An arginine lay among the aromatic and aliphatic side chains of the binding site on the phytocyanin domain of early nodulin-like protein 19 from Arabidopsis thaliana. The binder facing it was an antibody Fv. All structures and binding changes described here were computed predictions, not laboratory measurements.

Target sequence: KKYLVGDKKFWNPNINYTLWAQGKHFYVGDWLYFVFYRDQHNILEVNKADYEKCISNRPIRNYTRGAGRDIVPLYETRRYYLLDGRGGCVQGMKLDVLVET

Starting design: VH: EVQLVQSGAEVKKPGASVKVSCKASGYTLDGSIVHWVRQAPGQGLEWIGGIMVGVGTTKYRQKFQGRVTMTADTSTSTVYMELSSLRSEDTAVYYCARETFSSDSEDSLVSMDVWGQGTLVTVSS VL: DVQVTQSPSSLSASVGDRVTITCRSSQSLLIFNRFNLLSWYLHKPGKAPQLLIYEASNRASGVPDRFSGSGSGTDFTLTISSLQPEDFATYYCMQDYTPPRTFGQGTKVEIK

Modelled complex:
Amino acid sequence: KKYLVGDKKFWNPNINYTLWAQGKHFYVGDWLYFVFYRDQHNILEVNKADYEKCISNRPIRNYTRGAGRDIVPLYETRRYYLLDGRGGCVQGMKLDVLVET
Amino acid sequence: EVQLVQSGAEVKKPGASVKVSCKASGYTLDGSIVHWVRQAPGQGLEWIGGIMVGVGTTKYRQKFQGRVTMTADTSTSTVYMELSSLRSEDTAVYYCARETFSSDSEDSLVSMDVWGQGTLVTVSS
Amino acid sequence: DVQVTQSPSSLSASVGDRVTITCRSSQSLLIFNRFNLLSWYLHKPGKAPQLLIYEASNRASGVPDRFSGSGSGTDFTLTISSLQPEDFATYYCMQDYTPPRTFGQGTKVEIK
């Protein structure tokens, strides 16, 4: 299943992505789909501590590979911590999701 | 049936501003990016910028940065493009075009599929 | 900025002819090793542009099957297998990869 992160609000500052994720269940094989202008934002996976502090200079993975139409495939049963490393994280551009089997 | 209907032709003097509207019917725009593209006489198509209608986020081509403003009114399903400090080289037909995204399809990367009819803006002294 | 360049700038053809137009990008438009973000449009004077092909090879809704797109990475082709009277127009490629969106200079297809 593919989820458009943020729905009509896409990947932008000042959006509550915790609220967007409420009531959703993510399973292995699902995809997170991000829409944004690629010169304004990115999508980085970080550890929990860096997620909480919006630290982006040592990401686990950079998913920013397309034209601001990027996919984060959820291959593993674990929690993913995703954020914008171009200053958006402190403006709410972060999302944590728990992936189930 | 989805349509984008633009406001009528405009004649302006150098230094003035123009505001072109683009109204959707048969569809809501709030899940879309609306782009503006122009064609000057004898020239090809030139992208001006776009707006993410549901959130208001904009991106403009650098040559228009500082002179163009794109806004959206979701209650009327209307997007606006305002171009200021008009010059004779801004004479063109201005088009709005939508780009839509869906969470239900692998083919959510469709280009600008619905275009307005165009608005002629003429800048002359 | 990503540049796209079309060839030829114009051509003359007869009804029934096979027409080929090429588009070359200054950088690869392929993402995820899967999607080529290149579109083709048809434009007639006094009318809005019409999307023909998206993602290099997918026909848009309602577009006749005589139109086909091919190519990957930096080199792309639009083919009209049997030109019809309504196909005389100017054709543009456009890269969907990154802002600013950029169009080729256009290819005018004229009746011979």

Numbering runs sequentially along each chain, not by an antibody scheme. Binder residues are marked VH or VL, and unmarked residues belong to the target. At the start, the arginine, Arg69, formed a salt bridge with VH Glu99. Each candidate was built on the running best, initially the starting design.

The first candidate changed VH Ser105 to Asp, VL Ile31 to Leu and VL Asp96 to Asn. The serine and aspartate had made backbone hydrogen bonds to Lys2 and Arg69 respectively, while the isoleucine grazed Ala67 and Arg69. Predicted binding was essentially unaffected, and the starting design stayed. VH Asp105 bonded to the Lys1 backbone and VL Leu31 rested against Arg65 and Ala67, but VL Asn96 gave up the bond to Arg69. Gains and losses may have cancelled.

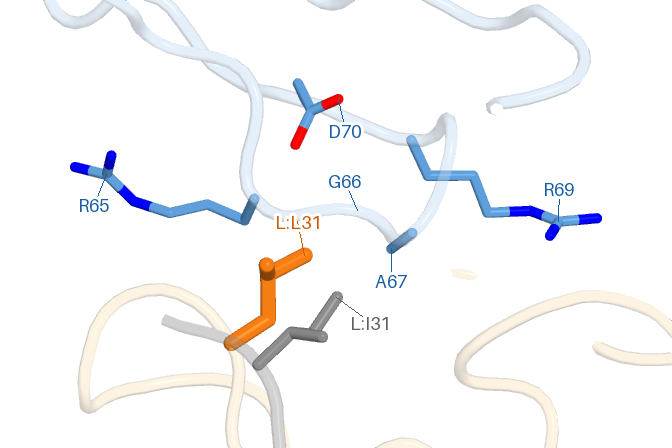
VL Ile31 to Leu, with the old side chain gray, the new one orange, and target residues including Arg65, Ala67 and Arg69 blue. Here and below, any dashes link polar atoms that lie close in one sampled model; the text goes by what most predictions agree on, which may be fewer bonds.

The second candidate changed VH Gly54 to Ala in CDR-H2, where the glycine had only brushed Lys8. With alanine in place, modelled binding was stronger than for the running best, and the mutation was kept. The alanine packed against Lys8, probably because a methyl group suits the long hydrocarbon stem of a lysine.

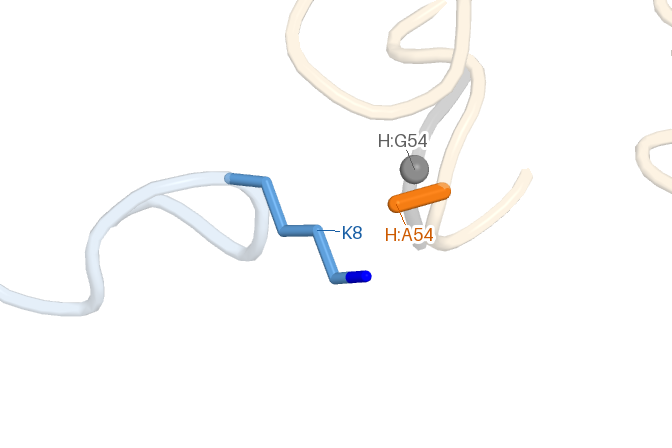
VH Gly54 to Ala beside target Lys8.

Next came VH Gly31 to Glu and VH Phe101 to Asp. The glycine had skimmed Lys8 and Phe10, and the CDR-H3 phenylalanine had covered Phe10 and Val35. This candidate was expected to bind far less tightly and was dropped. Both new acids engaged Lys8, which traded its salt bridge with VH Asp30 for one with VH Asp101. Putting a charge in place of a ring on a hydrophobic patch was a likely cost, though the mutations were not separated.

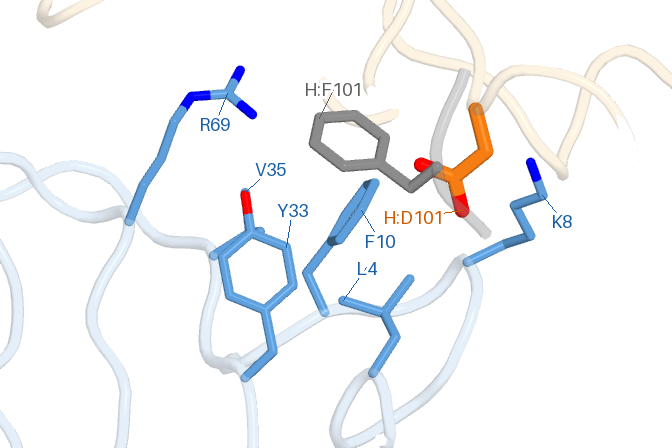
VH Phe101 to Asp among target Lys8, Phe10, Val35 and Arg69.

The fourth candidate changed VL Arg34, which lay against Trp31, to Leu, and VL Asp96, now only just reaching Arg69, to Glu. The swap gave a weaker predicted binder and was discarded. The leucine still met Trp31, and the glutamate gained a salt bridge to Arg69, so the contacts did not explain the loss.

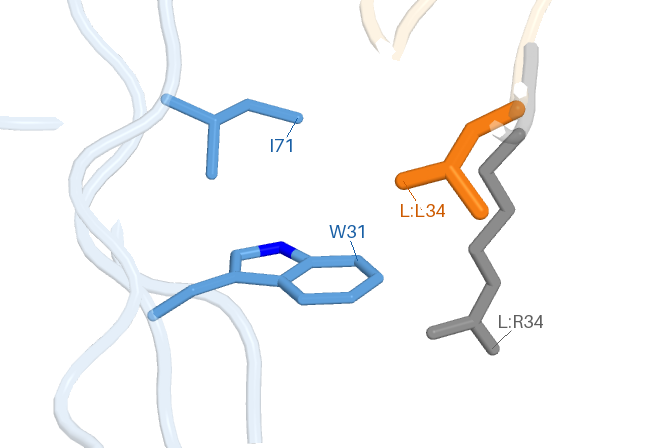
VL Arg34 to Leu near target Trp31 and Ile71.

The fifth combined VH Asp30 to Thr, VL Ile31 to Leu and VL Tyr97 to Trp. The aspartate had paired with Lys8, the isoleucine had grazed Ala67 and Arg69, and the tyrosine had leaned on Ala67. Computed binding suffered, and the running best stood. Both VL replacements kept their predecessors' contacts, but the threonine hardly reached Lys8. The lost salt bridge was therefore a plausible cause.

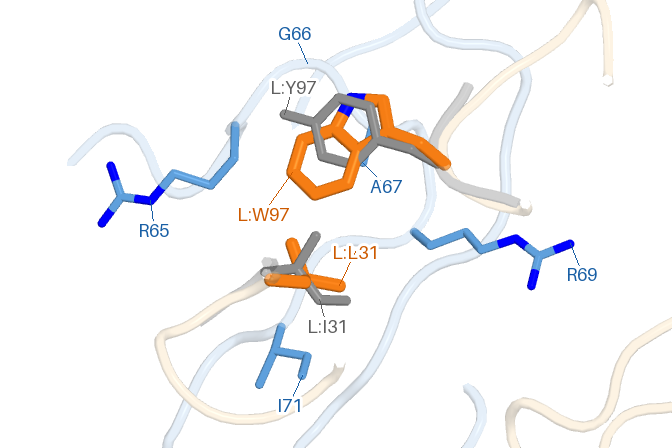
VL Tyr97 to Trp and VL Ile31 to Leu near target Gly66, Ala67 and Arg69.

The sixth changed VH Asp104 to Gly, VL Phe32 to Ala and VL Tyr97 to Trp. The aspartate had faintly touched Lys2, while the two rings met Ile71 and Ala67 respectively. With these in place, predicted binding was about the same as for the running best, which was retained. The glycine made a backbone hydrogen bond to Lys1, the alanine met Trp31 and Ile71, and the tryptophan spanned Gly66 and Ala67. Losses elsewhere, including the VH Asp30 salt bridge, may have offset these gains.

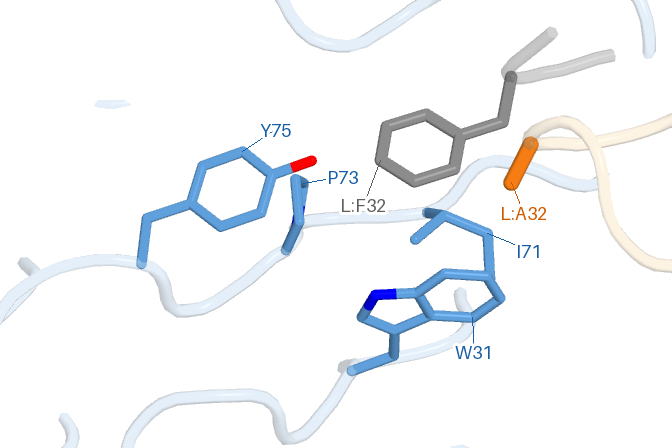
VL Phe32 to Ala facing target Trp31, Ile71, Pro73 and Tyr75.

The seventh changed VL Arg101 to Phe in CDR-L3, where the arginine had held its positive charge close to that of Arg69. The binder was expected to bind just as tightly, and the mutation was not adopted. The phenylalanine found no consistent partner on the target. Removing the like charge was apparently not enough by itself.

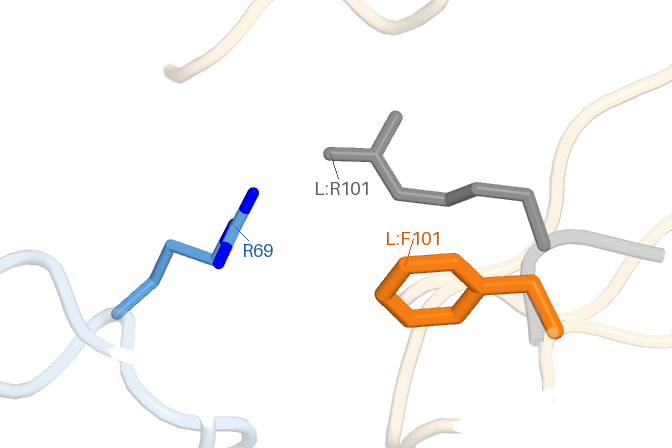
VL Arg101 to Phe near target Arg69.

The eighth combined VH Asp30 to Tyr, VH Ser108 to Gln and VL Phe32 to Tyr. The original residues had, in order, paired with Lys8, brushed Lys2 and rested on Ile71. With these swapped in, the binder ended up weaker in the prediction and was set aside. VL Tyr32 gained hydrogen bonds to Asp70 and the backbones of Tyr63 and Ile71, while the glutamine stayed marginal. VH Tyr30 touched Lys8 but could not form a salt bridge, and VH Ala54 lost its packing there. The losses at Lys8 may have outweighed the new bonds.

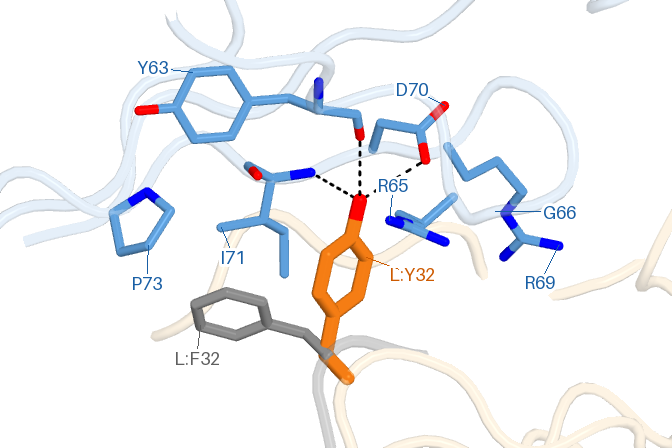
VL Phe32 to Tyr among target Tyr63, Arg65, Asp70 and Ile71.

The ninth changed VL Phe32 to Ala, VL Tyr97 to Trp and VL Arg101 to Phe, at positions facing Ile71, Ala67 and Arg69 respectively. Modelled binding declined, and the set was rejected. Each new residue packed against the corresponding partner, and the alanine also met Trp31. However, VH Phe101 came away from Phe10 and Val35, suggesting that mutations in one chain had disturbed useful packing by the other.

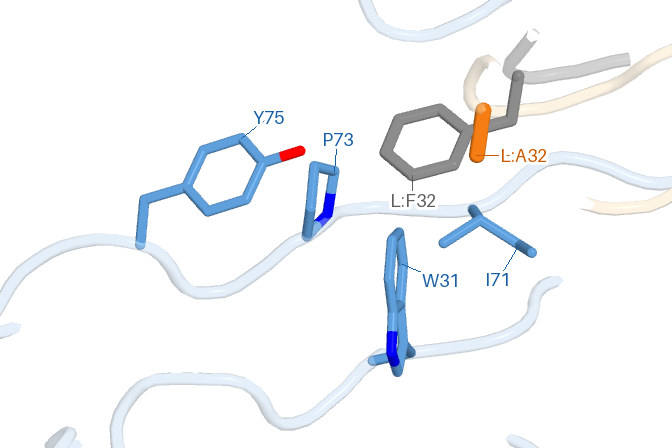
VL Phe32 to Ala with target Trp31, Ile71, Pro73 and Tyr75.

The tenth changed VH Met52 to Trp, VH Phe101 to Leu and VH Ser102 to Asp. The methionine had nestled among Phe10, Val35, Phe36 and Tyr37, the phenylalanine had shared Phe10 and Val35, and the serine had skimmed Lys2. With these in place, computed binding was far weaker than for the running best, which stayed. The binder could not be placed reliably, so its new contacts were unknown. A bulky tryptophan may not have fitted where the flexible methionine had.

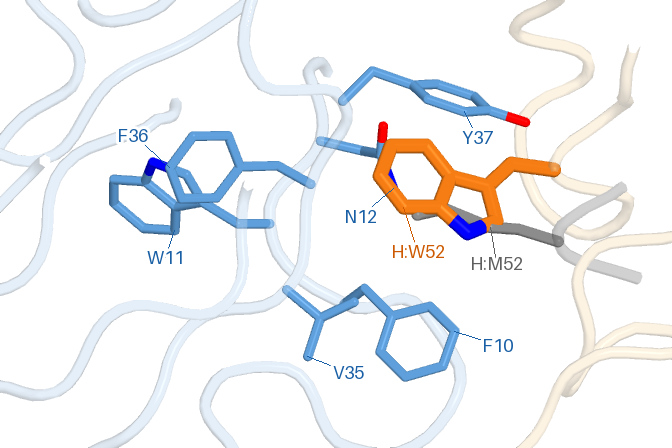
VH Met52 to Trp with target Phe10, Val35, Phe36 and Tyr37.

The eleventh paired VH Met52 to Ile, on that same patch, with VH Lys59 to Phe. The lysine had lain along Tyr37 and formed a salt bridge with Asp39. The binder was expected to bind far less tightly and was dropped. Its position on the target was uncertain. Phenylalanine cannot pair with an acid, and branched isoleucine differs in shape from methionine, so either mutation could have been responsible.

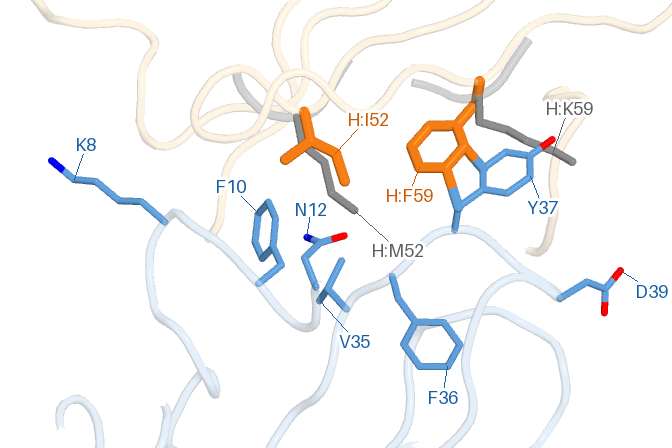
VH Met52 to Ile and VH Lys59 to Phe with target Phe10, Val35, Tyr37 and Asp39.

The twelfth changed VH Gly31 to Gln, VH Met52 to Tyr and VH Phe101 to Trp. All three original residues had bordered Phe10, the glycine only loosely. The swap produced a much weaker predicted binder, which was discarded. No dependable arrangement of the complex emerged, but three larger side chains may have overcrowded the patch.

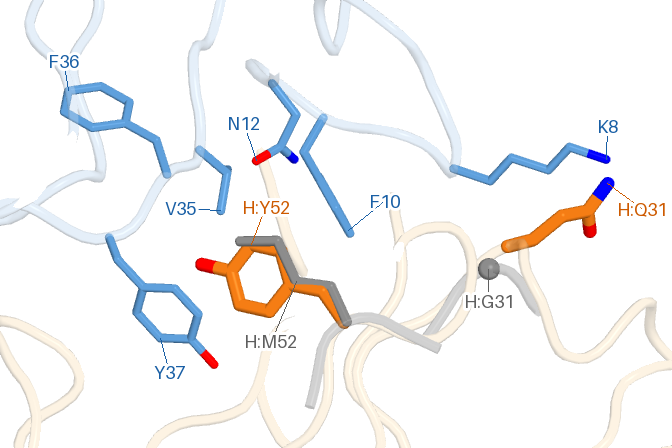
VH Met52 to Tyr and VH Gly31 to Gln with target Lys8, Phe10, Val35 and Tyr37.

The thirteenth changed VH Val110 to Tyr, at a CDR-H3 position with no lasting target contact. Predicted binding was unaffected, and the running best stood. The tyrosine also failed to settle on the target, which probably explained the indifference.

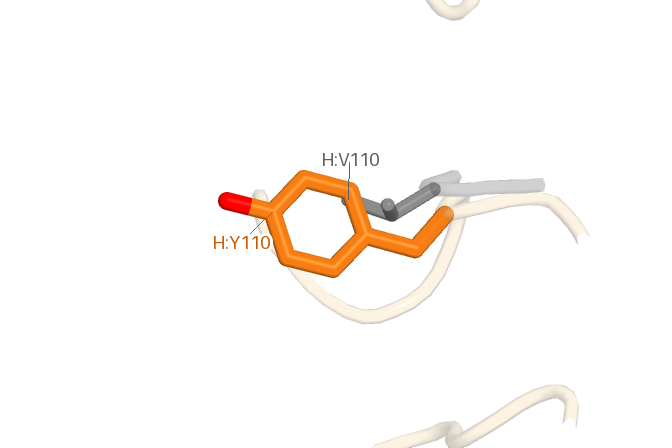
VH Val110 to Tyr, with no target residue close enough to be drawn.

The fourteenth changed VH Val55 to Lys in CDR-H2, where the valine had rested against Lys9. With lysine in place, modelled binding was far weaker than for the running best, and valine was retained. The new side chain met Lys9, Asn12 and Ile15 and bonded to the Pro13 backbone. Despite this wider reach, a positive charge near Lys8 and Lys9 was probably unfavorable.

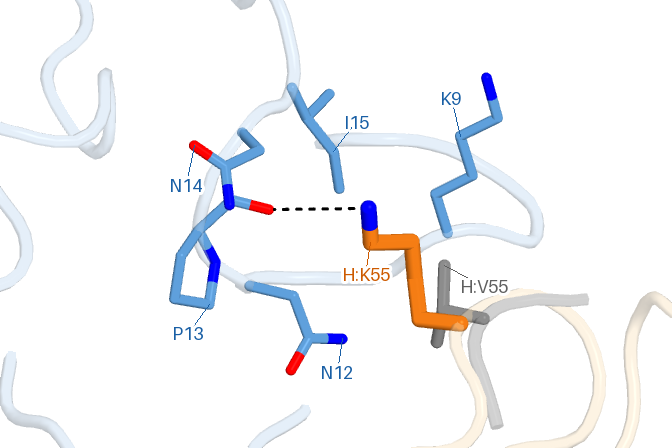
VH Val55 to Lys near target Lys9, Asn12, Pro13 and Ile15.

The fifteenth paired VH Asp104 to Gly with VL Tyr97 to Trp. The aspartate had grazed Lys2, and the tyrosine had covered Ala67. The binder was expected to bind slightly more tightly, and both mutations were carried forward. The glycine formed a backbone-to-backbone hydrogen bond with Lys2, perhaps helped by its flexibility, and the tryptophan spread over Arg38, Gly66 and Ala67. The sixth candidate had differed only in also carrying VL Phe32 to Ala, which suggested a small cost for removing that ring.

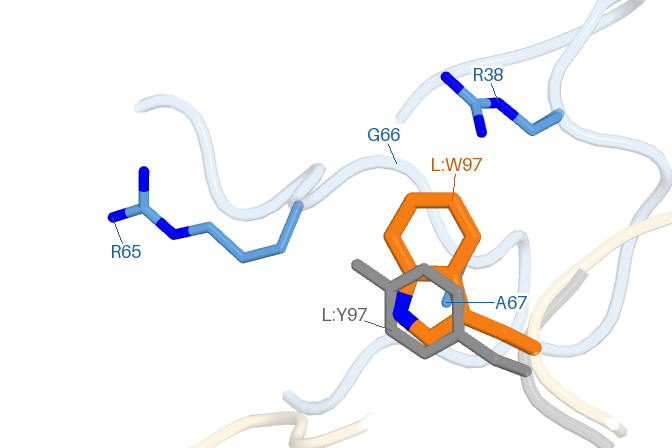
VL Tyr97 to Trp beside target Arg38, Arg65, Gly66 and Ala67.

The sixteenth changed VL Ile31 to Leu, VL Asp96 to Asn and VL Arg101 to Phe. The isoleucine and aspartate had lightly touched Arg69, and the arginine had set a like charge beside it. With these swapped in, the binder ended up stronger in the prediction and became the running best. The leucine and phenylalanine both packed against Arg69, while the asparagine remained peripheral. Nonpolar neighbors may have suited an arginine that already had an acidic partner. Each mutation had appeared earlier without a gain, so the benefit seemed to depend on the combination or its background.

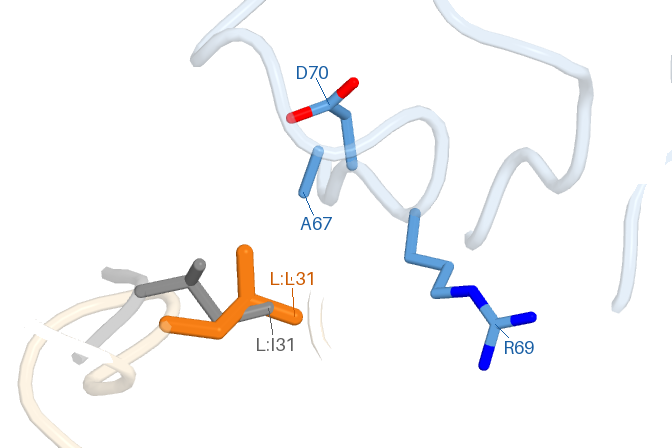
VL Ile31 to Leu near target Ala67, Arg69 and Asp70.

The seventeenth changed VH Glu106 to Ser, VH Val110 to Tyr and VH Met112 to Val, all in CDR-H3. The glutamate had made a backbone hydrogen bond to Lys2, VH Val110 now brushed Tyr33 and Arg69, and the methionine had no regular target partner. Computed binding improved, and all three were kept. The serine preserved the backbone bond, VH Val112 stayed off the target, and the tyrosine this time lay against Arg69. An aromatic ring can interact well with arginine, although its contribution was not isolated here.

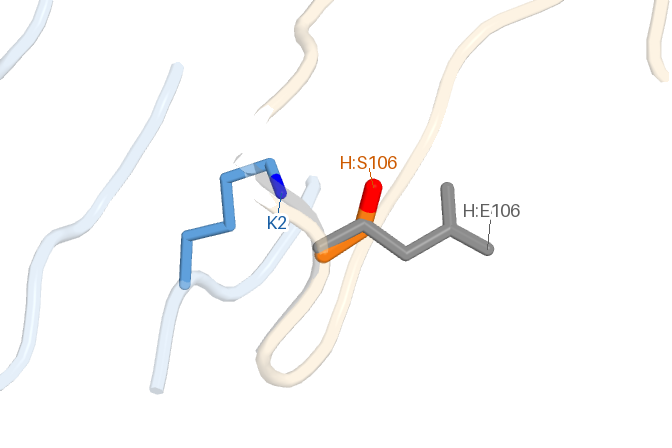
VH Glu106 to Ser beside target Lys2.

The eighteenth changed VL Phe101, by now only skimming Arg69, to Trp. With tryptophan in place, predicted binding was slightly weaker than for the running best, so phenylalanine stayed. The larger ring gained no firmer contact, while VH Phe101 and VH Tyr110 both lost their packing against Arg69. Its bulk may have displaced them.

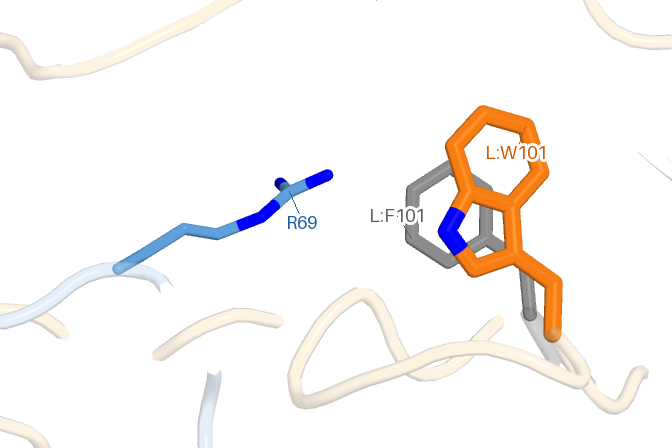
VL Phe101 to Trp near target Arg69.

The overall best was the seventeenth candidate, predicted to bind far better than the start through a confidently modelled interface. It had acquired Ala54, Gly104, Ser106, Tyr110 and Val112 in VH, and Leu31, Asn96, Trp97 and Phe101 in VL.

Final design: VH: EVQLVQSGAEVKKPGASVKVSCKASGYTLDGSIVHWVRQAPGQGLEWIGGIMVAVGTTKYRQKFQGRVTMTADTSTSTVYMELSSLRSEDTAVYYCARETFSSGSSDSLYSVDVWGQGTLVTVSS VL: DVQVTQSPSSLSASVGDRVTITCRSSQSLLLFNRFNLLSWYLHKPGKAPQLLIYEASNRASGVPDRFSGSGSGTDFTLTISSLQPEDFATYYCMQNWTPPFTFGQGTKVEIK

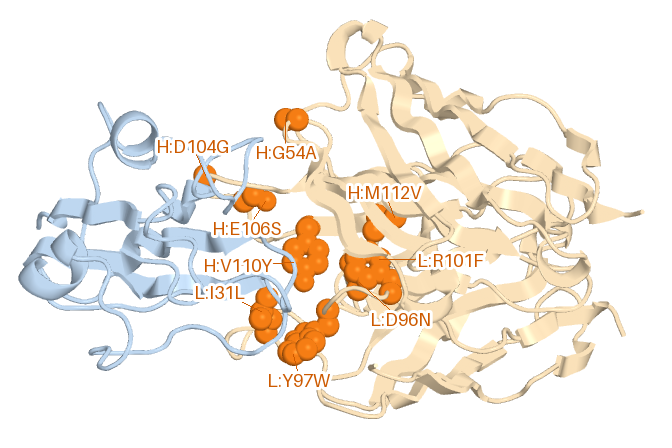
The whole final complex, with the target pale blue, the binder pale orange, and side chains that differ from the start as orange spheres.

The predictions favored a hydrophobic center, with flexible VH Met52 and aromatic VH Phe101 covering Phe10 and Val35. Around it they favored complementary charges: VH Asp30 for Lys8, VH Lys59 for Asp39 and, although never varied, VH Glu99 for Arg69. They also favored small nonpolar side chains at VH Ala54 and VH Val55, CDR-H3 backbone bonds to Lys2, the broad ring of VL Trp97 over Gly66 and Ala67, and otherwise uncharged neighbors for Arg69, such as VH Tyr110. The clearest thing to avoid was a lysine at VH position 55, beside Lys9. Every candidate that replaced VH Asp30, VH Met52, VH Lys59 or VH Phe101 also lost predicted binding, although always in the company of other mutations.